# Swapping residues in an antibody Fv against mouse Rbm12b1

The starting design was an antibody Fv modeled against a segment of mouse RNA-binding protein 12B-A (Rbm12b1). All structures and outcomes here were computed, and none was confirmed by experiment.

Target sequence: FYVHLKNLSLNTNKRDLRNLFRDTDLTNDQIKFVYKDERRTRYAFVMFKNQKDYNTALGLHKTVLQYRPVLIDPVSR

Starting design: VH: QVQLVQSGAEVKKPGASVKVSCKGSGYTFTDYYMHWVRQAPGQRLEWIGEINPYSGDTKYNQKFKGRVTLTVDISASTAYMELSSLRSEDTAVYYCARDEGYDDAFDIWGQGTLVTVSS VL: DVVMTQSPLSLPVTPGEPASISCRSSQSLVYSEGYTYLSWYLQKPGQSPQLLIYKVSNRDSGVPDRFSGSGSGTDFTLKISRVEAEDVGVYYCMQGTHWPYTFGQGTKVEIK

HC and LC mark the binder's heavy and light chains, each numbered sequentially rather than by an antibody scheme.

The Fv sat mainly on target loops rich in basic side chains. HC E50, D99 and D104 formed salt bridges with target R39, while HC D31 paired with target R42 and R68. Target K36 paired with HC D104 and lay against LC Y31 and Y37.

## Round 1: HC D103G

The predicted outcome of HC D103G for engagement of the target was a loss. HC D103, in CDR-H3, had made no consistent target contact, and the variant could not be placed reliably, so contacts did not explain the result. Glycine gives a backbone extra freedom and may have unsettled the loop carrying HC D99 and D104. The starting design remained the parent sequence, the best design so far.

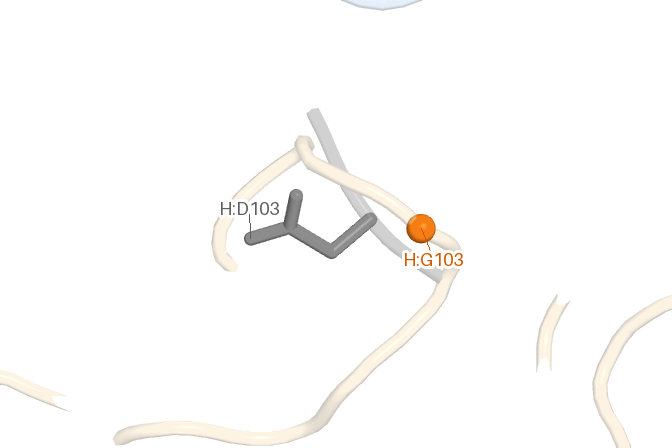
HC D103G is shown with the old binder laid onto the new pose and no target residue near enough to draw; close-ups show old side chains in gray, new ones in orange and target residues in blue. Dashes in these pictures mark polar contacts in a single prediction; the text counts only contacts that most of the models share.

## Round 2: HC T28I/D103Y

Modeling suggested that HC T28I/D103Y left binding about where it was in the parent sequence. Neither HC T28, in CDR-H1, nor HC D103 had held a steady contact, so there was perhaps little to lose. The variant's placement was too uncertain to show what the larger side chains did, and the pair was not kept.

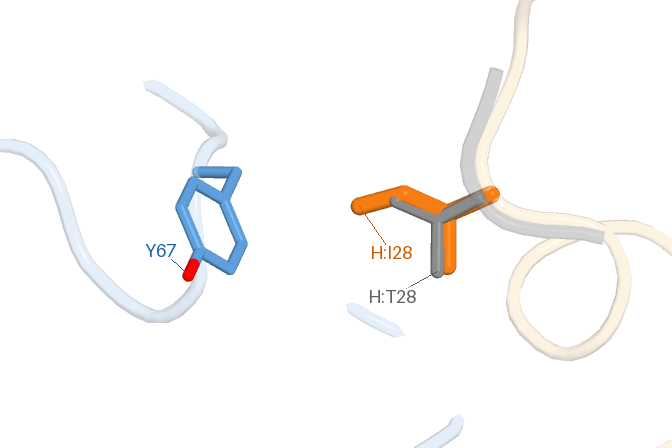
HC T28I is shown with target Y67.

## Round 3: HC D103Y/D104N

Against the parent sequence, HC D103Y/D104N was predicted to bind more weakly. Unlike its neighbor, HC D104 had been engaged, resting against target K36 and forming salt bridges with target K36 and R39. Asparagine has a similar shape but no charge. Lost charge pairing was therefore a plausible cause, though with two swaps and no trustworthy pose, this round alone could not establish it. The variant was dropped.

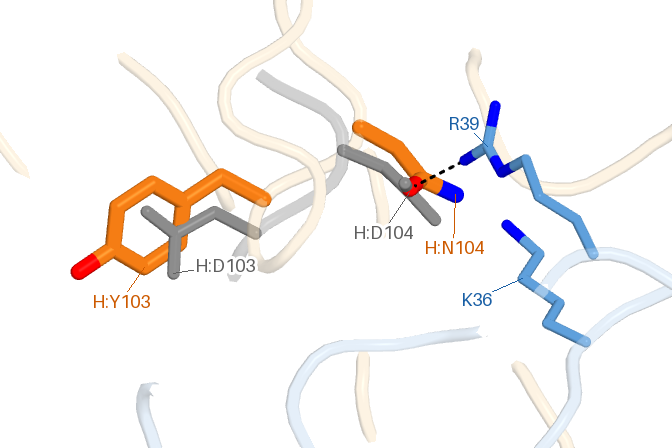
HC D103Y/D104N is shown with target K36 and R39.

## Round 4: HC D103Y

HC D103Y alone was expected to leave the binder holding the target about as tightly as before. The tyrosine found no steady partner, and HC D104 stopped packing against target K36 but retained its salt bridges. The parent sequence stayed.

This neutral result pointed to HC D104N as the harmful swap in round 3. It also suggested that round 1 suffered from adding glycine rather than from removing aspartate.

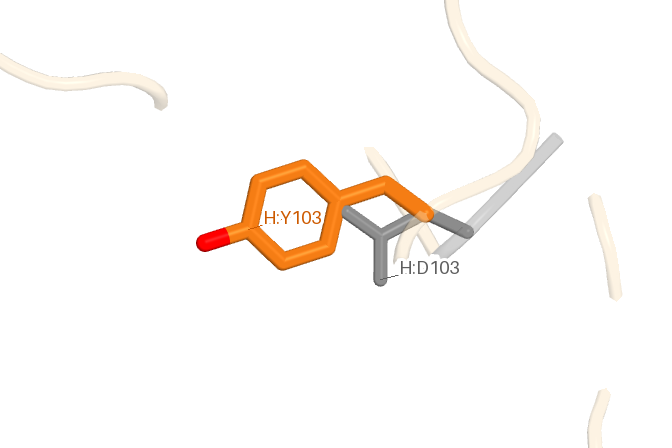
HC D103Y is shown with no target residue close enough to draw.

## Round 5: HC E100W/D103Y

The computed outcome of HC E100W/D103Y was essentially no change. In CDR-H3, HC E100 had formed a salt bridge with target R68 and a backbone hydrogen bond to target R42. Tryptophan preserved only the backbone bond, which needs no particular side chain. Elsewhere, HC K59 gained packing against target D37, while a few other contacts lapsed. The salt bridge seemed dispensable, perhaps because HC D31 also paired with target R68. The swaps were not adopted.

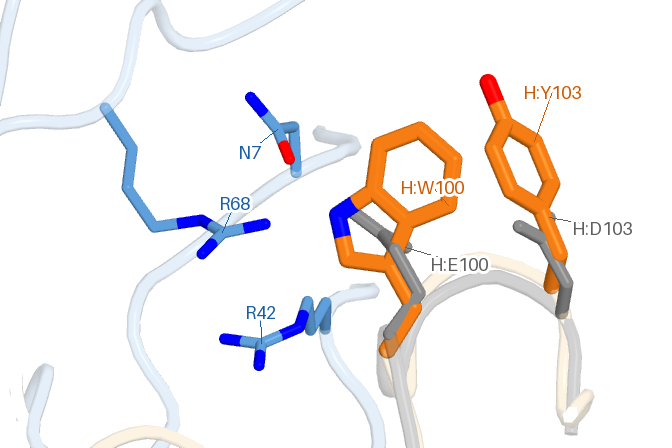
HC E100W/D103Y is shown with target N7, R42 and R68.

## Round 6: HC D103Y/LC Y35N

The modeled complex suggested that HC D103Y/LC Y35N slightly tightened binding. LC Y35, in CDR-L1, had lain against target H4 and Y43, whereas the smaller asparagine made no lasting contact. HC Y103 remained unengaged, and LC W99 lost its hydrogen bond to target D37. Since HC D103Y alone had been neutral, LC Y35N was the likely contributor, although the lost contacts offered no reason for a gain. Both swaps entered the parent sequence.

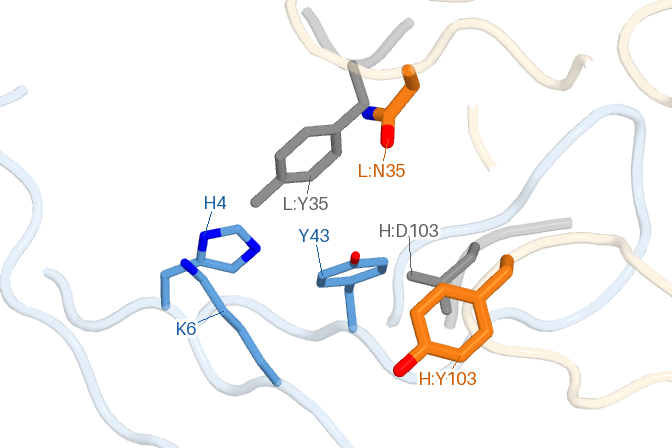
HC D103Y/LC Y35N is shown with target H4, K6 and Y43.

## Round 7: HC G101D/LC N35Y

Compared with the parent sequence, HC G101D/LC N35Y gave far weaker predicted binding and was discarded. Restoring LC Y35 alone would have recreated the round 4 design, only slightly behind, so the large drop implicated HC G101D. That CDR-H3 glycine had just grazed target R42. An aspartate there may have lacked room or distorted the loop, but no reliable pose was available to check.

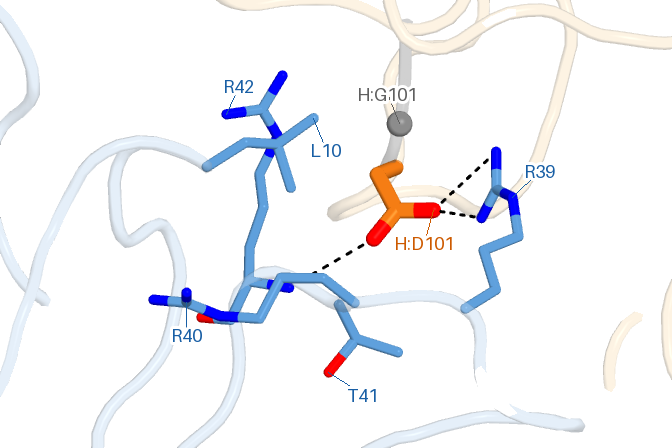
HC G101D is shown with target L10, R39, R40, T41 and R42.

## Round 8: HC Y54S/HC D57Y/LC E33Y

By prediction, HC Y54S/HC D57Y/LC E33Y left the binder gripping the target more tightly. In CDR-H2, HC Y54 had packed against target N11, while the serine only brushed target L10 and N11. The two acids had lacked steady partners, but their replacements found some: HC Y57 lay against target E38 and R39, and LC Y33, in CDR-L1, against target F45. HC D104 lost its packing with target K36.

Aromatic rings can cover both other rings and the hydrocarbon stems of charged side chains, which may explain the gain. No swap was tested alone, and all three were carried forward.

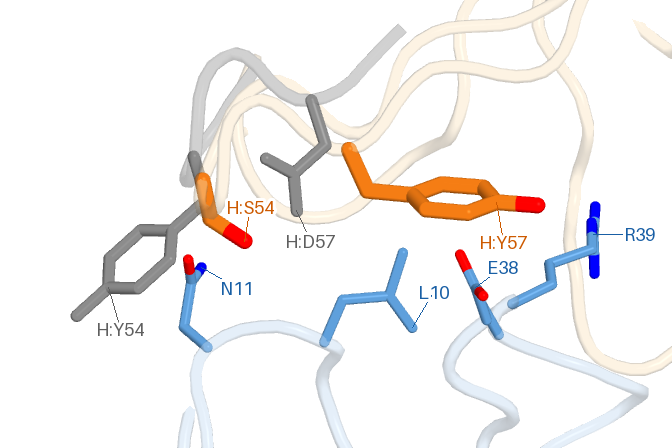
HC Y54S/D57Y is shown with target L10, N11, E38 and R39.

## Round 9: LC S39N/D60F/W99Y

For predicted engagement of the target, LC S39N/D60F/W99Y made little difference. LC positions 39, in CDR-L1, and 60, in CDR-L2, had no steady target contact before or after. In CDR-L3, LC W99 had hydrogen-bonded to target D37 and leaned on target R39; tyrosine packed against target K36 and D37 instead. New hydrogen bonds joined LC Y33 to target R77 and LC Y101 to target K36, but HC D104 lost its salt bridge to target R39. These changes may have canceled out, and the parent sequence stood.

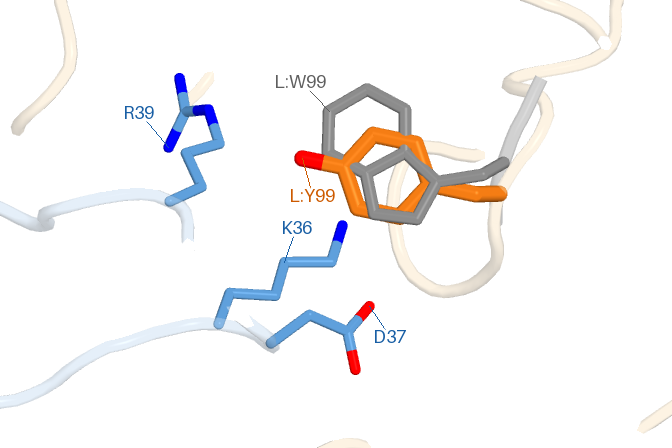
LC W99Y is shown with target K36, D37 and R39.

## Round 10: HC T28Y/Y57W

The model indicated that HC T28Y/Y57W tightened binding slightly. HC T28 had only skimmed target N11 and Y67, whereas the longer tyrosine settled against target Y67. HC W57 covered target E38 and R39 as its predecessor had, and LC W99 added packing against target D37. Greater aromatic surface plausibly helped at either swapped position or both. The pair joined the parent sequence.

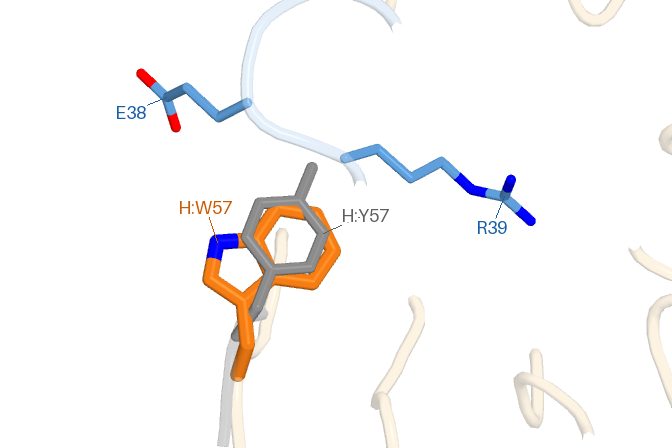
HC Y57W is shown with target E38 and R39.

## Round 11: HC W57Y/E100Q

Set against the parent sequence, HC W57Y/E100Q was computed to bind far more weakly and was rejected. HC W57 had covered target E38 and R39, and HC E100 by now made only its backbone hydrogen bond to target R42. The variant had no dependable pose.

HC Y57 had served well in round 8, which cast suspicion on HC E100Q. Yet tryptophan had removed the same charge harmlessly in round 5, in an earlier background. Charge loss alone was thus an insufficient explanation, and the contacts supplied no better one.

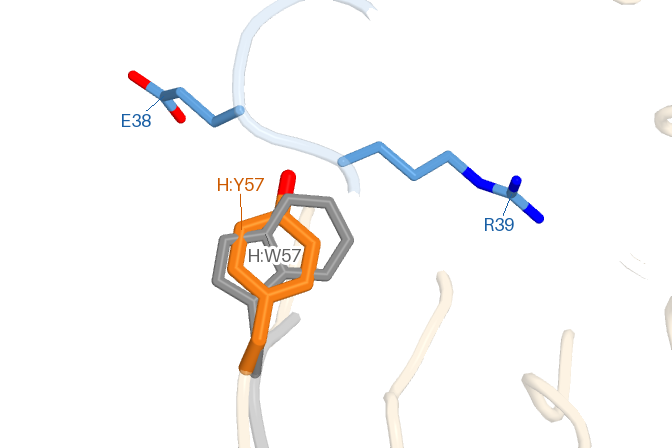
HC W57Y is shown with target E38 and R39.

## Round 12: HC D99Q

HC D99Q was expected to leave the binder holding the target far less tightly. HC D99, in CDR-H3, had formed a salt bridge with target R39. Glutamine is neutral and longer, so it probably disrupted the acidic cluster around that arginine through charge, fit or both. The variant could not be positioned with confidence, and the parent sequence kept its aspartate.

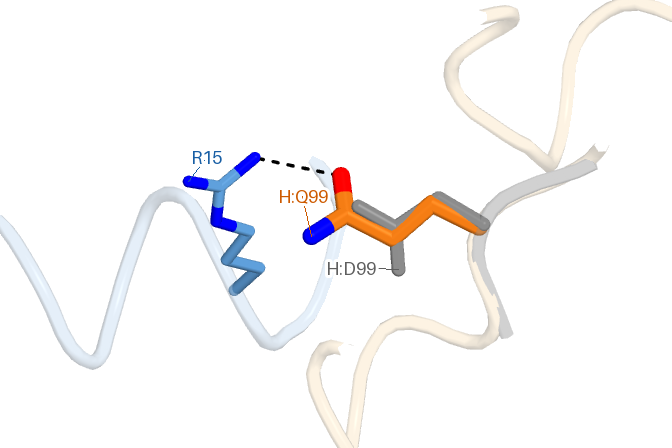
HC D99Q is shown with target R15, with the old binder laid onto the new pose.

## Round 13: HC K59R/LC W99Y

The predicted result of HC K59R/LC W99Y was no appreciable change. HC K59, in CDR-H2, had scarcely reached target E38, while arginine packed against target D37 and hydrogen-bonded to its backbone. LC W99 had spanned target D37, E38 and R39, of which tyrosine retained only D37. Hydrogen bonds appeared at target N7 and N11, while those from HC Y32 to target R68 and LC Y31 to target D37 vanished. The trade appeared even, and the variant was set aside.

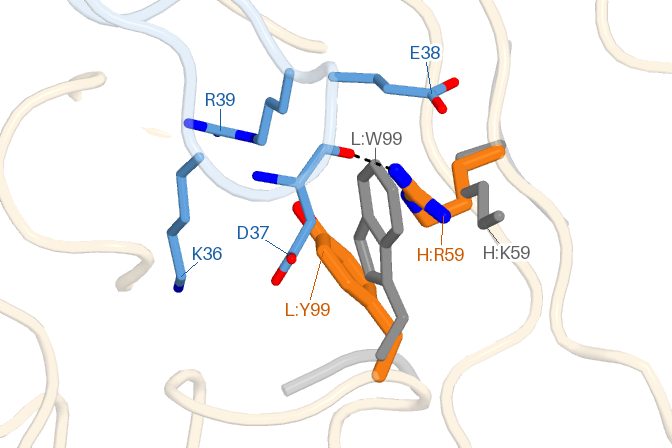
HC K59R/LC W99Y is shown with target K36, D37, E38 and R39.

## Round 14: LC K55G/W99Y

The modeled complex suggested that LC K55G/W99Y tightened binding, and it became the parent sequence. Glycine removed the faint contact between LC K55, in CDR-L2, and target Y43. LC Y99 only grazed target D37 and R39, where tryptophan had packed. The gains lay elsewhere: HC Y102 hydrogen-bonded to target N7 while leaving target K6, and LC Y101 hydrogen-bonded to target K36. LC Y33 shifted from target F45 to V34.

Smaller side chains may have let the Fv reseat, and removing a lysine may have suited this basic surface. LC W99Y had appeared in two neutral combinations, hinting at a role for LC K55G, but neither swap was isolated.

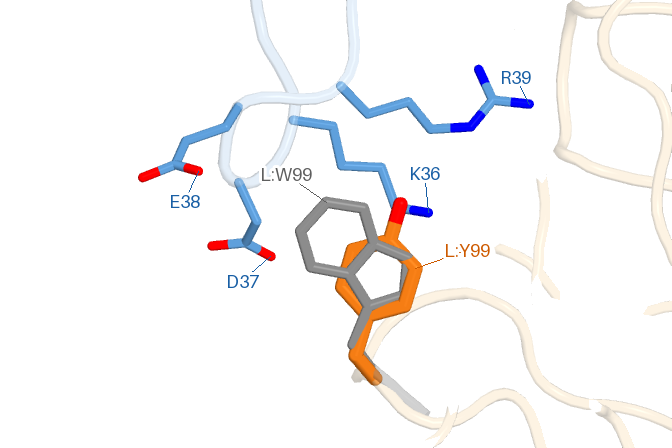
LC W99Y is shown with target K36, D37, E38 and R39.

## Round 15: LC Y37E

Relative to the parent sequence, LC Y37E gave weaker predicted binding. The CDR-L1 tyrosine had packed against target K36, and glutamate formed a salt bridge with it instead. HC K59 also gained a salt bridge to target D37, but hydrogen bonds from HC Y32 to target R68 and HC Y102 to target N7 disappeared. Target K36 already had HC D104 as a charge partner, so a ring along its stem may have been worth more than another acid. The swap was not kept.

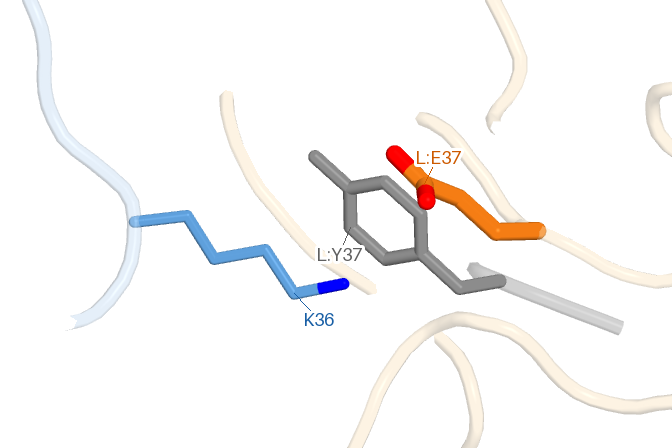
LC Y37E is shown with target K36.

## The resulting design

The best design came from round 14 and carried HC T28Y/Y54S/D57W/D103Y and LC E33Y/Y35N/K55G/W99Y. It was predicted to bind far better than the start, with moderate confidence in the modeled interface.

Final sequence: VH: QVQLVQSGAEVKKPGASVKVSCKGSGYYFTDYYMHWVRQAPGQRLEWIGEINPSSGWTKYNQKFKGRVTLTVDISASTAYMELSSLRSEDTAVYYCARDEGYYDAFDIWGQGTLVTVSS VL: DVVMTQSPLSLPVTPGEPASISCRSSQSLVYSYGNTYLSWYLQKPGQSPQLLIYGVSNRDSGVPDRFSGSGSGTDFTLKISRVEAEDVGVYYCMQGTHYPYTFGQGTKVEIK

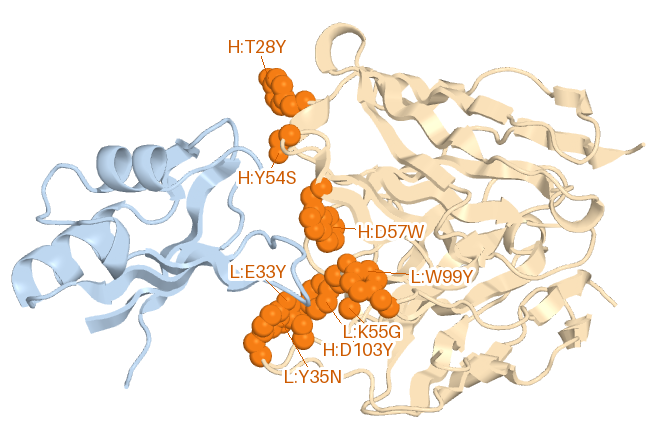
The whole final complex is shown with the target in pale blue, the binder in pale orange and side chains that differ from the start as orange spheres.

## What this target wanted from a binder

The predictions favored acids that directly met the target's basic residues: HC E50, D99 and D104 at target R39, HC D104 at target K36, and HC D31 at target R42 and R68. Of these, only HC D99 and D104 were tested by swaps.

Around that core, the favored designs placed aromatic rings: HC Y28 on target Y67, HC Y33 and W57 along target R39, HC Y102 at target N7, LC Y33 on target V34, and LC Y31, Y37 and Y101 around target K36. Smaller residues at HC 54 and at LC 35, 55 and 99 accompanied gains, always in combinations.

The predictions argued against neutral amides at HC 99 and 104, aspartate in place of HC G101, glycine at HC 103, the HC W57Y/E100Q pair, and trading the ring of LC Y37 for an acid, even one that made a salt bridge.